# A nanobody interface with a gamma-glutamylcyclotransferase family protein

The starting design was a nanobody (VHH) modelled against a gamma-glutamylcyclotransferase family protein. All structures and binding effects were predicted by computation, and none was measured. Residues are numbered sequentially along each chain.

Target: MSIYVFVYGTLRAGEINDLARAAAARGLPAASHVGPASVPGMLVDFGNWPGLIPVDDGRRVRGDVYRVDPAMIALLDEIEEYEPGKPGCFVRRTVSARLEGAATNALLRCEYYPIDPALRAAAVDIAGDDWIAHRLSRTKQDAR

Starting nanobody: EVQLVESGGGLVQAGGSLRLSCVASGIDIGRALMAWYRQPPGNERDWVATIYRDSTTYADSVKGRFTVSRDNAKNTLYLQMNSLEPEDTATYYCWDATRNIWGQGTLVTVSS

In silico complex, binder last:
């Protein structure tokens, strides 16, 4: 049995909470990269962490889909500090991710961790659609 | 019940420093997304700074002069304000963004 997860921020390959490294460190079955994808949303910047706010105005956020063992969900909830029924920054939801590449309009139901939209007031909007590109450009600007 | 109580405001001359405190009860600020806002006289509230986990962010107008921090053992959020300018005159609020709870504010007046 498999679950699909869409990751847009620190869980992406090479980022601080890289999902594949997290799975290996916990002795969980390896996550399988399905491919690059996008979901409806916009990004905000909390410094070391992005947030995704769902929107229906045509904007999309780029990320990646992984196929994971169901046990991985407990680890992802721990990383995102998500507890059902309790206040928190990140919440687990489902979304239809649009896969890039081989199949036109291919959609895959994924778990992901958007934030409460009210938290936008405590963050800086990101104009682009890709956390990694934003982080790299921000690091370049800060170095000046 | 969750309560946030700000203190440390007062009158200071331009170029001076102040440290604001926000004492929280009913929550663990170490797990909350906490922010400072300010409301200049006759104006809307403006975002100042955010702290979440090990990450901080600042409005451009205060970057390099203000530092947000916290002491989890005292459940207290701080805002260190250096190189104060008259434009920093405002009522300063702490905000638990996770629960949408505001403190009552502390007034900072910066004289020229």
């Amino acid at each position: 049995m498999s679950i699909y997860v869409f990751v847009y921020g620190t869980l992406r390959a090479g980022e601080i909470n890289d999902l594949a490294r997290a799975a290996a460190a916990r002795g969980l079955p390896a996550a399988s990269h399905v491919g690059p994808a996008s979901v409806p949303g916009m990004l905000v910047d909390f410094g070391n962490w992005p947030g995704l706010i769902p929107v229906d105005d045509g904007r999309r956020v780029r990320g990646d889909v992984y196929r994971v063992d169901p046990a991985m969900i407990a680890l992802l909830d721990e990383i995102e500090e998500y507890e059902p029924g309790k206040p928190g920054c990140f919440v687990r939801r489902t979304v239809s991710a649009r896969l890039e590449g081989a199949a036109t309009n291919a959609l895959l139901r994924c778990e992901y961790y958007p934030i409460d939209p009210a938290l936008r007031a405590a963050a800086v909007d990101i104009a682009g659609d890709d956390w990694i590109a934003h982080r790299l450009s921000r690091t370049k600007q800060d170095a000046r | 019940e969750v309560q946030l109580v700000e203190s440390g405001g007062g009158l200071v001359q331009a170029g001076g420093s102040l440290r604001l405190s926000c004492v929280a009860s009913g929550i663990d600020i170490g797990r909350a997304l906490m922010a400072w806002y300010r409301q200049p006289p006759g104006n809307e509230r403006d975002w100042v700074a955010t702290i979440y986990r090990d990450s901080t962010t600042y409005a451009d107008s205060v970057k390099g002069r203000f530092t947000v921090s916290r002491d989890n053992a005292k459940n207290t959020l701080y805002l260190q304000m250096n190189s104060l300018e008259p434009e920093d005159t405002a009522t300063y609020y702490c905000w638990d963004a996770t629960r949408n709870i505001w403190g009552q504010g502390t007034l900072v007046t910066v004289s020229s």

In the binder's CDR2, Y52 lay against target C89, while R53 rested on target W49 and formed a salt bridge with E81. Binder L33 and T57 met target F46, and S55 hydrogen-bonded to the nearby target backbone. Binder Y37, W47, T50 and W95 covered the target stretch from A121 to V124. In CDR3, T98 and R99 reached the target loop around P87.

Each variant was compared with the template, meaning the best design up to that point.

## The target loop from P87 to F90

The T98Y variant's predicted affinity for the target decreased. The CDR3 threonine had rested against target P87 and G88, but the tyrosine variant could not be placed reliably, so its contacts offered no explanation. The starting design remained the template.

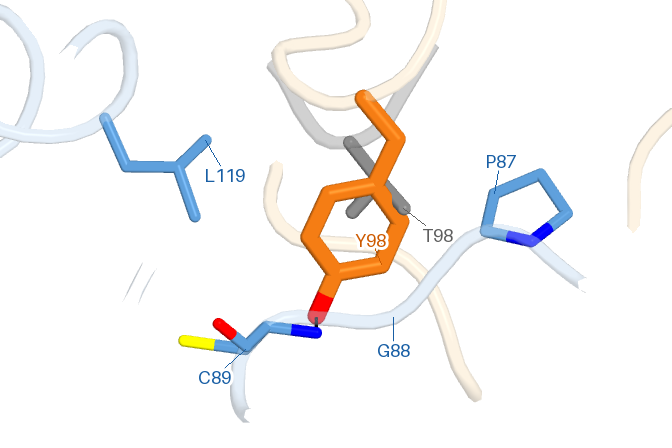
T98Y is shown with the old side chain in gray, the new one in orange, and target P87, G88, C89 and L119 in blue. Here and below, any dashes link polar atoms that lie close in one sampled model; the text goes by what most predictions agree on, which may be fewer bonds.

With Y52V, the binder was expected to bind less tightly. The CDR2 tyrosine had touched target C89, and no dependable binding mode emerged with valine. A short, branched side chain probably could not cover the same surface as a ring.

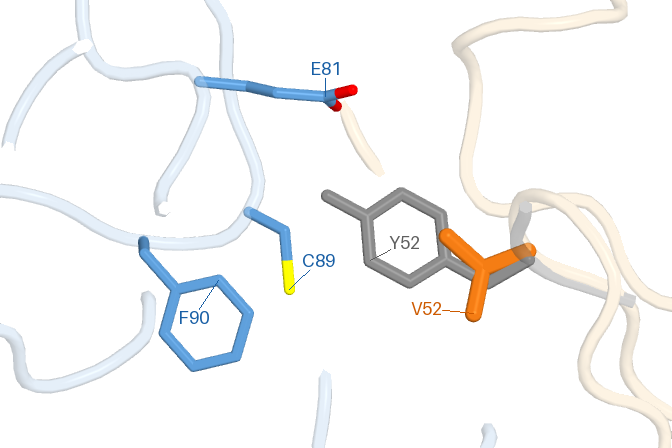
Y52V is overlaid on the template's pose beside target E81, C89 and F90.

The computed effect of Y52K on binding was negative. Lysine offered length and a positive charge near target E81, yet the binder's placement became uncertain. This suggested that the surface at target C89 suited a flat ring better than a flexible, charged chain.

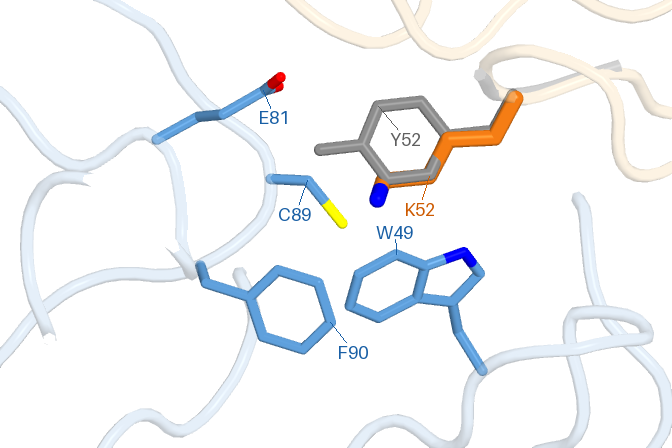
Y52K is superimposed on the template's pose with target W49, E81, C89 and F90.

Y52F was predicted to be favorable for binding. Phenylalanine kept the contact with target C89 and added F46 and F90, so removing the hydroxyl may have let the ring settle among these nonpolar side chains. Elsewhere, binder L33 gained contact with target C89, and binder S55 with target G47. Binder R53 lost its hydrogen bond to the target I79 backbone and its packing against E81, but kept the salt bridge. This variant became the template.

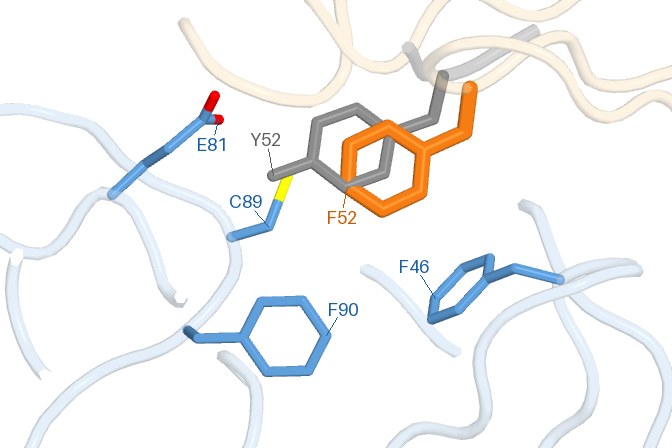
Y52F is shown among target F46, E81, C89 and F90.

## Target W49, E81 and the neighboring loop

Modelled in complex with the target, the R53G variant appeared to be a much weaker binder. Glycine removed both the packing against target W49 and the salt bridge to E81, and no well-defined complex was found. Either loss could have contributed, as could added flexibility in CDR2.

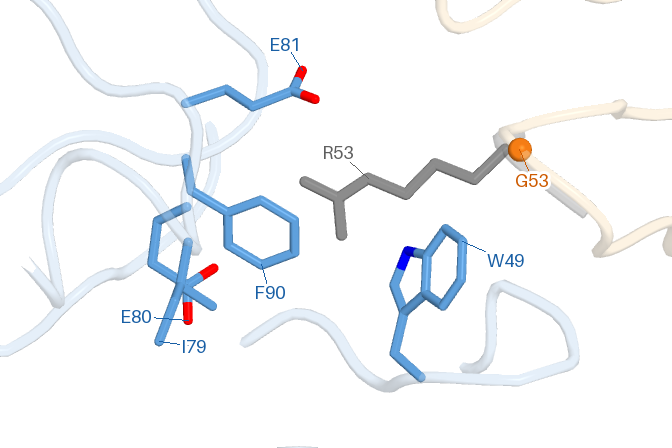
R53G is shown with target W49, I79, E80, E81 and F90.

When T98Y was made on the Y52F template, predicted affinity increased greatly. Tyrosine retained the threonine's contacts with target P87 and G88 and extended to C89 and L119, while binder L33 lost contact with C89. The larger ring plausibly helped by spanning the target's loop and helix.

The same replacement had been unfavorable in the starting design, which differed only at binder position 52. Its predicted benefit therefore depended on F52, perhaps because both rings approached target C89. Y52F/T98Y became the template.

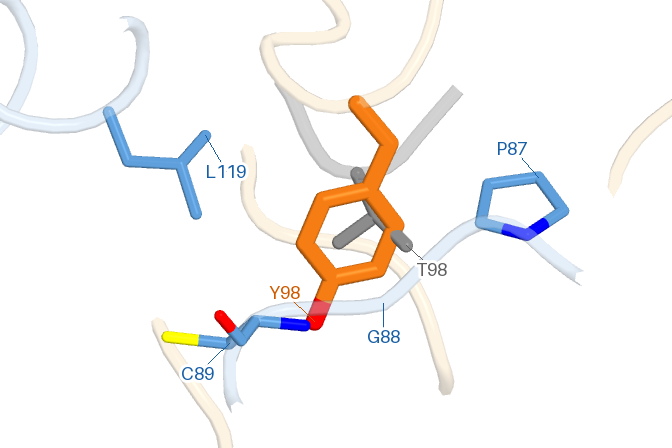
T98Y is shown beside target P87, G88, C89 and L119.

With R53L, the binder was expected to bind far less tightly. In this template, the arginine lay against target W49, paired with E81 and hydrogen-bonded to the E80 backbone. Leucine could supply neither polar interaction and gave no reliable placement, suggesting that nonpolar bulk was insufficient.

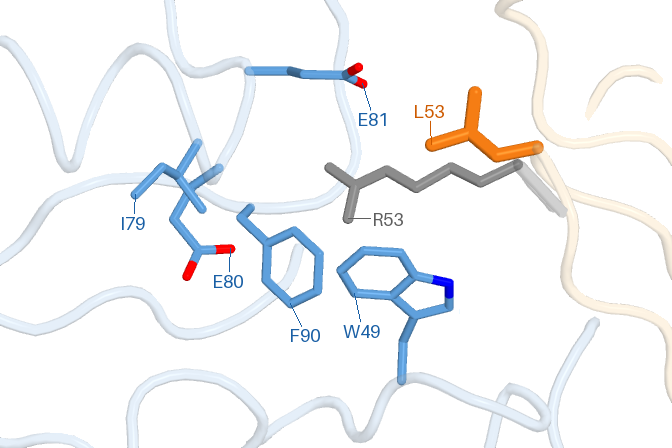
R53L is overlaid on the template's pose near target W49, I79, E80, E81 and F90.

The modelled effect of D54F on binding was strongly negative. The CDR2 aspartate had only grazed target N48 and W49, and the variant's orientation was unresolved. Such light contact did not explain the large effect, although a bulky ring may have crowded the site or disturbed the CDR2 loop.

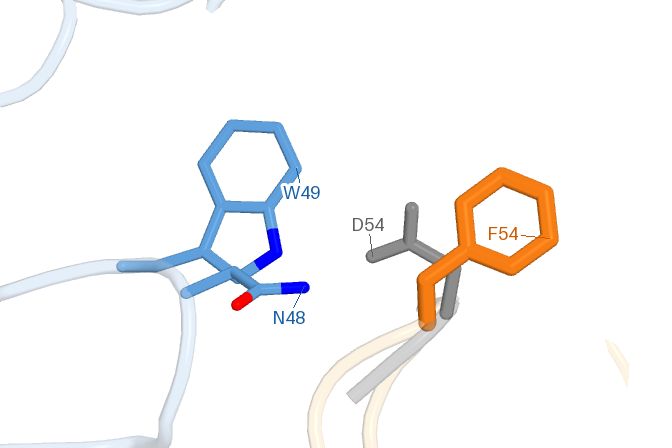
D54F is superimposed on the template's pose next to target N48 and W49.

R53N was computed to be highly unfavorable for binding, and it yielded no trustworthy complex. Asparagine can form hydrogen bonds, but it is short and neutral. It probably lacked the reach and charge with which arginine engaged target W49, the E80 backbone and E81.

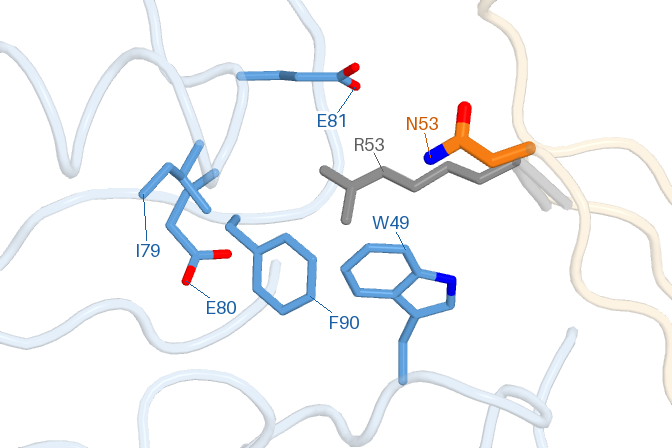
R53N is placed on the template's pose with target W49, I79, E80, E81 and F90.

In the modelled complex, the Y98N variant seemed a much weaker binder. Asparagine touched target G88 and hydrogen-bonded to its backbone, but gave up the tyrosine's contacts with P87, C89 and L119. Binder S55 also lost contact with target G47. The new hydrogen bond apparently could not compensate for the ring's broad coverage, and Y52F/T98Y remained the template.

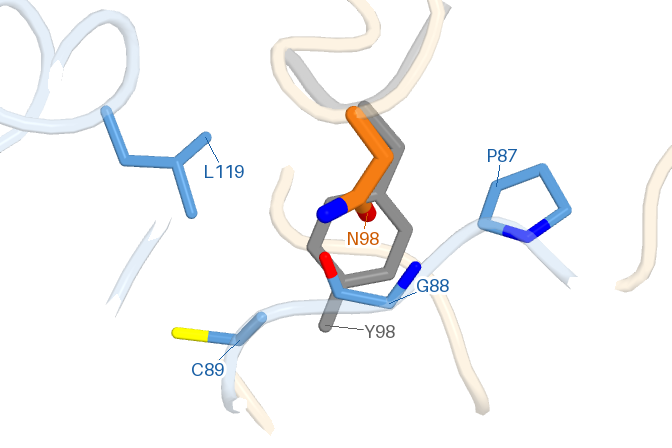
Y98N is shown against target P87, G88, C89 and L119.

## CDR2 and the surface around target F46 and W49

The S55G variant's predicted affinity increased. Serine had lain against target G47 and N48 and hydrogen-bonded to the N48 backbone, whereas glycine only brushed F46, G47 and W49. The contacts thus did not account for the gain. Glycine permits backbone angles that other residues disfavor and may have relaxed the CDR2 turn. Y52F/S55G/T98Y became the template.

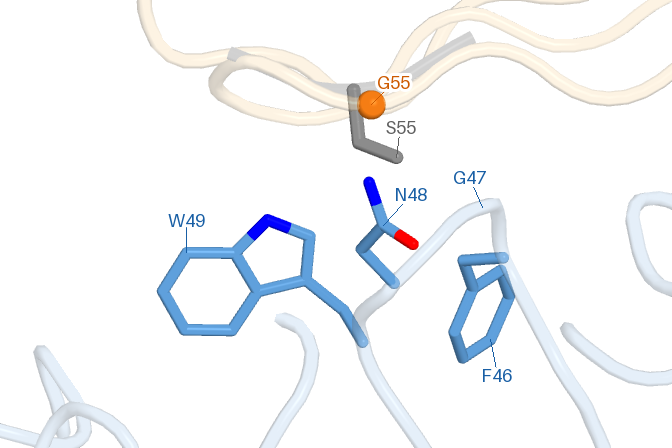
S55G is shown alongside target F46, G47, N48 and W49.

With T57V, the binder was expected to bind much less tightly. Threonine had rested on target F46, and the variant had no dependable orientation even though valine is nearly the same size. That contact alone did not explain the result. The threonine hydroxyl may have supported the local binder structure or favored a partly exposed position.

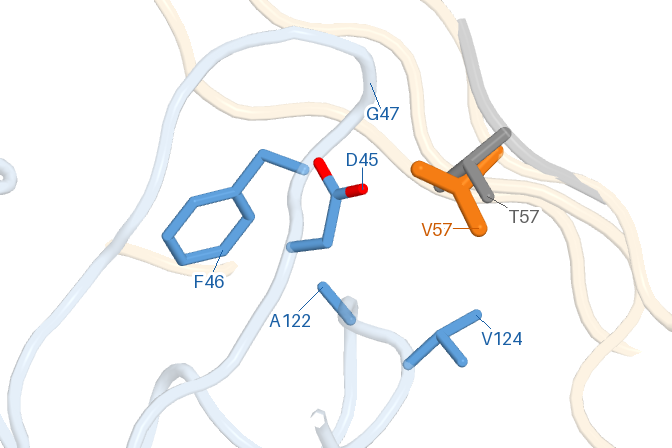
T57V is overlaid on the template's pose with target D45, F46, G47, A122 and V124.

The predicted effect of F52S on binding was strongly negative. In this template, the phenylalanine sat among target F46, W49, C89 and F90. Small, polar serine presumably left this hydrophobic cluster unfilled, and the binder could not be positioned with confidence.

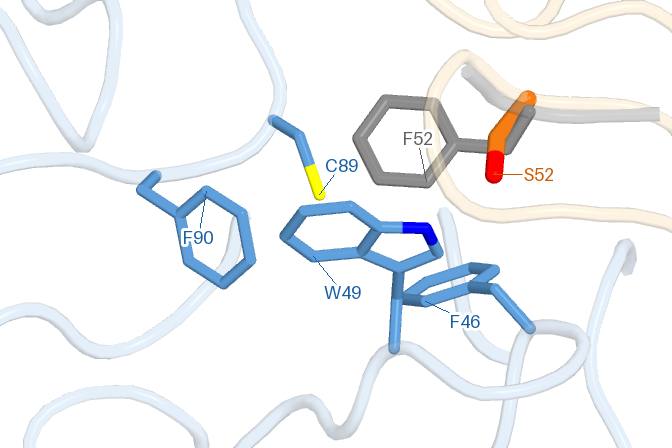
F52S is superimposed on the template's pose among target F46, W49, C89 and F90.

F52L was predicted to be highly unfavorable for binding. Leucine preserved nonpolar character but produced no convincing arrangement on the target. The aromatic target residues F46, W49 and F90 seemed to favor the size and flat shape of a ring over hydrophobicity alone.

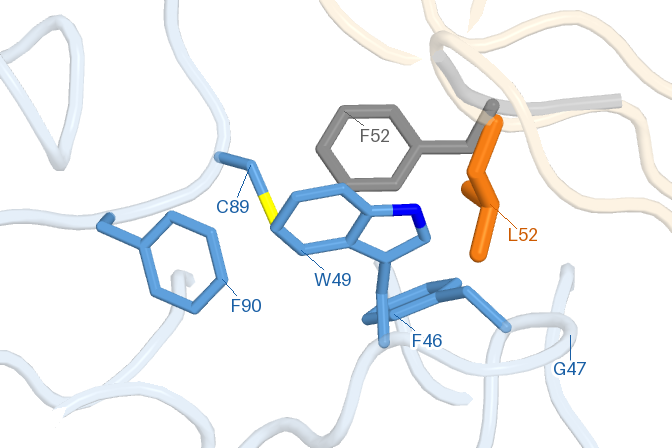
F52L is placed on the template's pose beside target F46, G47, W49, C89 and F90.

The T50F variant, modelled with the target, appeared to be a far weaker binder. Threonine had fitted against target A122 and hydrogen-bonded to its backbone. Phenylalanine lacked the hydroxyl and was probably too large for so close an approach, consistent with the absence of a reliable binding mode.

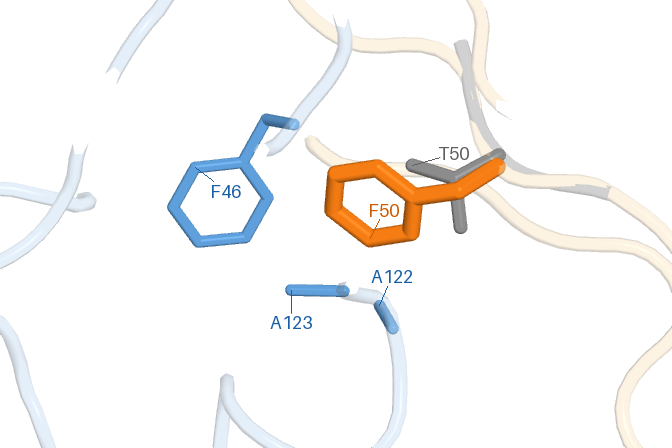
T50F is overlaid on the template's pose near target F46, A122 and A123.

The F52V variant's computed affinity decreased sharply, and its placement was uncertain. Valine was likely too short to replace the ring's contacts with target F46, W49, C89 and F90. It had now fared worse than both tyrosine and phenylalanine at this position.

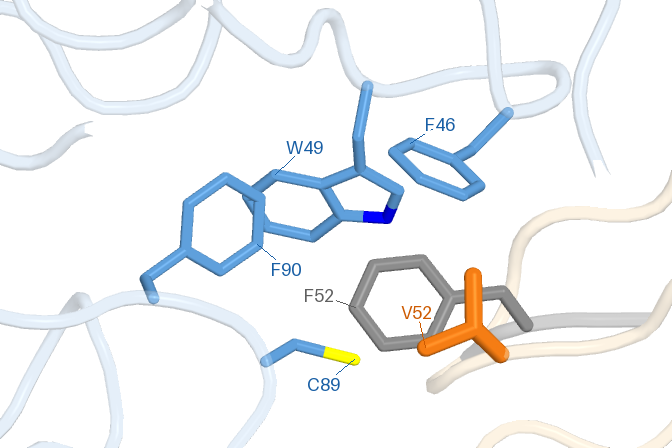
F52V is shown with target F46, W49, C89 and F90.

With R53Y, the binder was expected to bind far less tightly. Tyrosine still lay against target W49, but a hydrogen bond replaced the salt bridge to E81, and the binder shifted on the target. Together with the glycine, leucine and asparagine variants, this suggested that the site favored a positive charge on a long side chain.

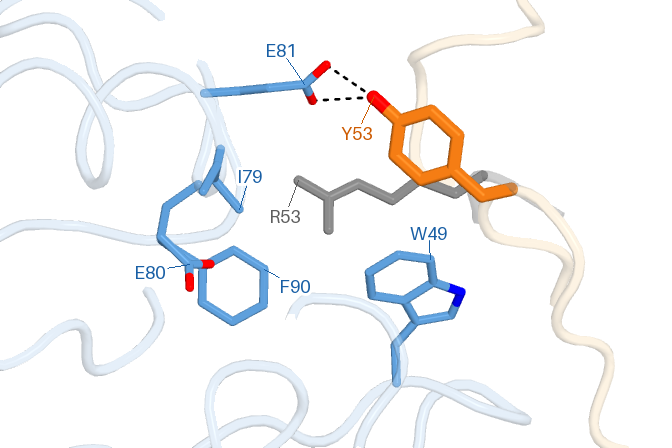
R53Y is shown beside target W49, I79, E80, E81 and F90.

## The interface as a whole

The best design was Y52F/S55G/T98Y, which was predicted to bind far more strongly than the starting nanobody.

Final nanobody: EVQLVESGGGLVQAGGSLRLSCVASGIDIGRALMAWYRQPPGNERDWVATIFRDGTTYADSVKGRFTVSRDNAKNTLYLQMNSLEPEDTATYYCWDAYRNIWGQGTLVTVSS

Its interface was modelled with confidence. Binder F52 and Y98 both contacted target C89, and Y98 also hydrogen-bonded to that residue's backbone. Binder D54 formed a hydrogen bond to target W49, and binder L33 lay against target F46 and L119.

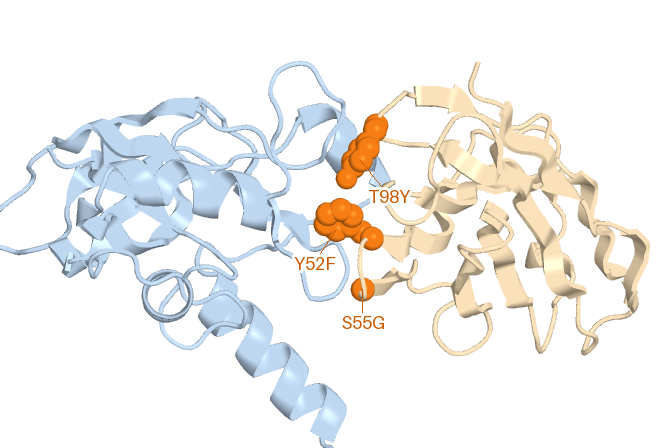
The final complex is shown with the target in pale blue, the binder in pale orange, and the Y52F/S55G/T98Y replacements as orange spheres.

For this target, the predictions favored phenylalanine at binder position 52, within the target's F46, W49, C89 and F90 cluster. With that residue in place, they favored tyrosine at binder position 98, reaching from target P87 to L119. Elsewhere in CDR2, they favored arginine at 53 to pair with target E81, aspartate at 54, glycine at 55, and threonines at 50 and 57 against target A122 and F46, respectively. Binder L33, Y37, W47, W95 and R99 completed the interface, but their preferences were not tested.

The predictions disfavored nonaromatic side chains at binder position 52, neutral ones at 53, a bulky ring at 50 or 54, loss of the hydroxyl at 57, and exchange of the ring at 98 for a small polar group once F52 was present.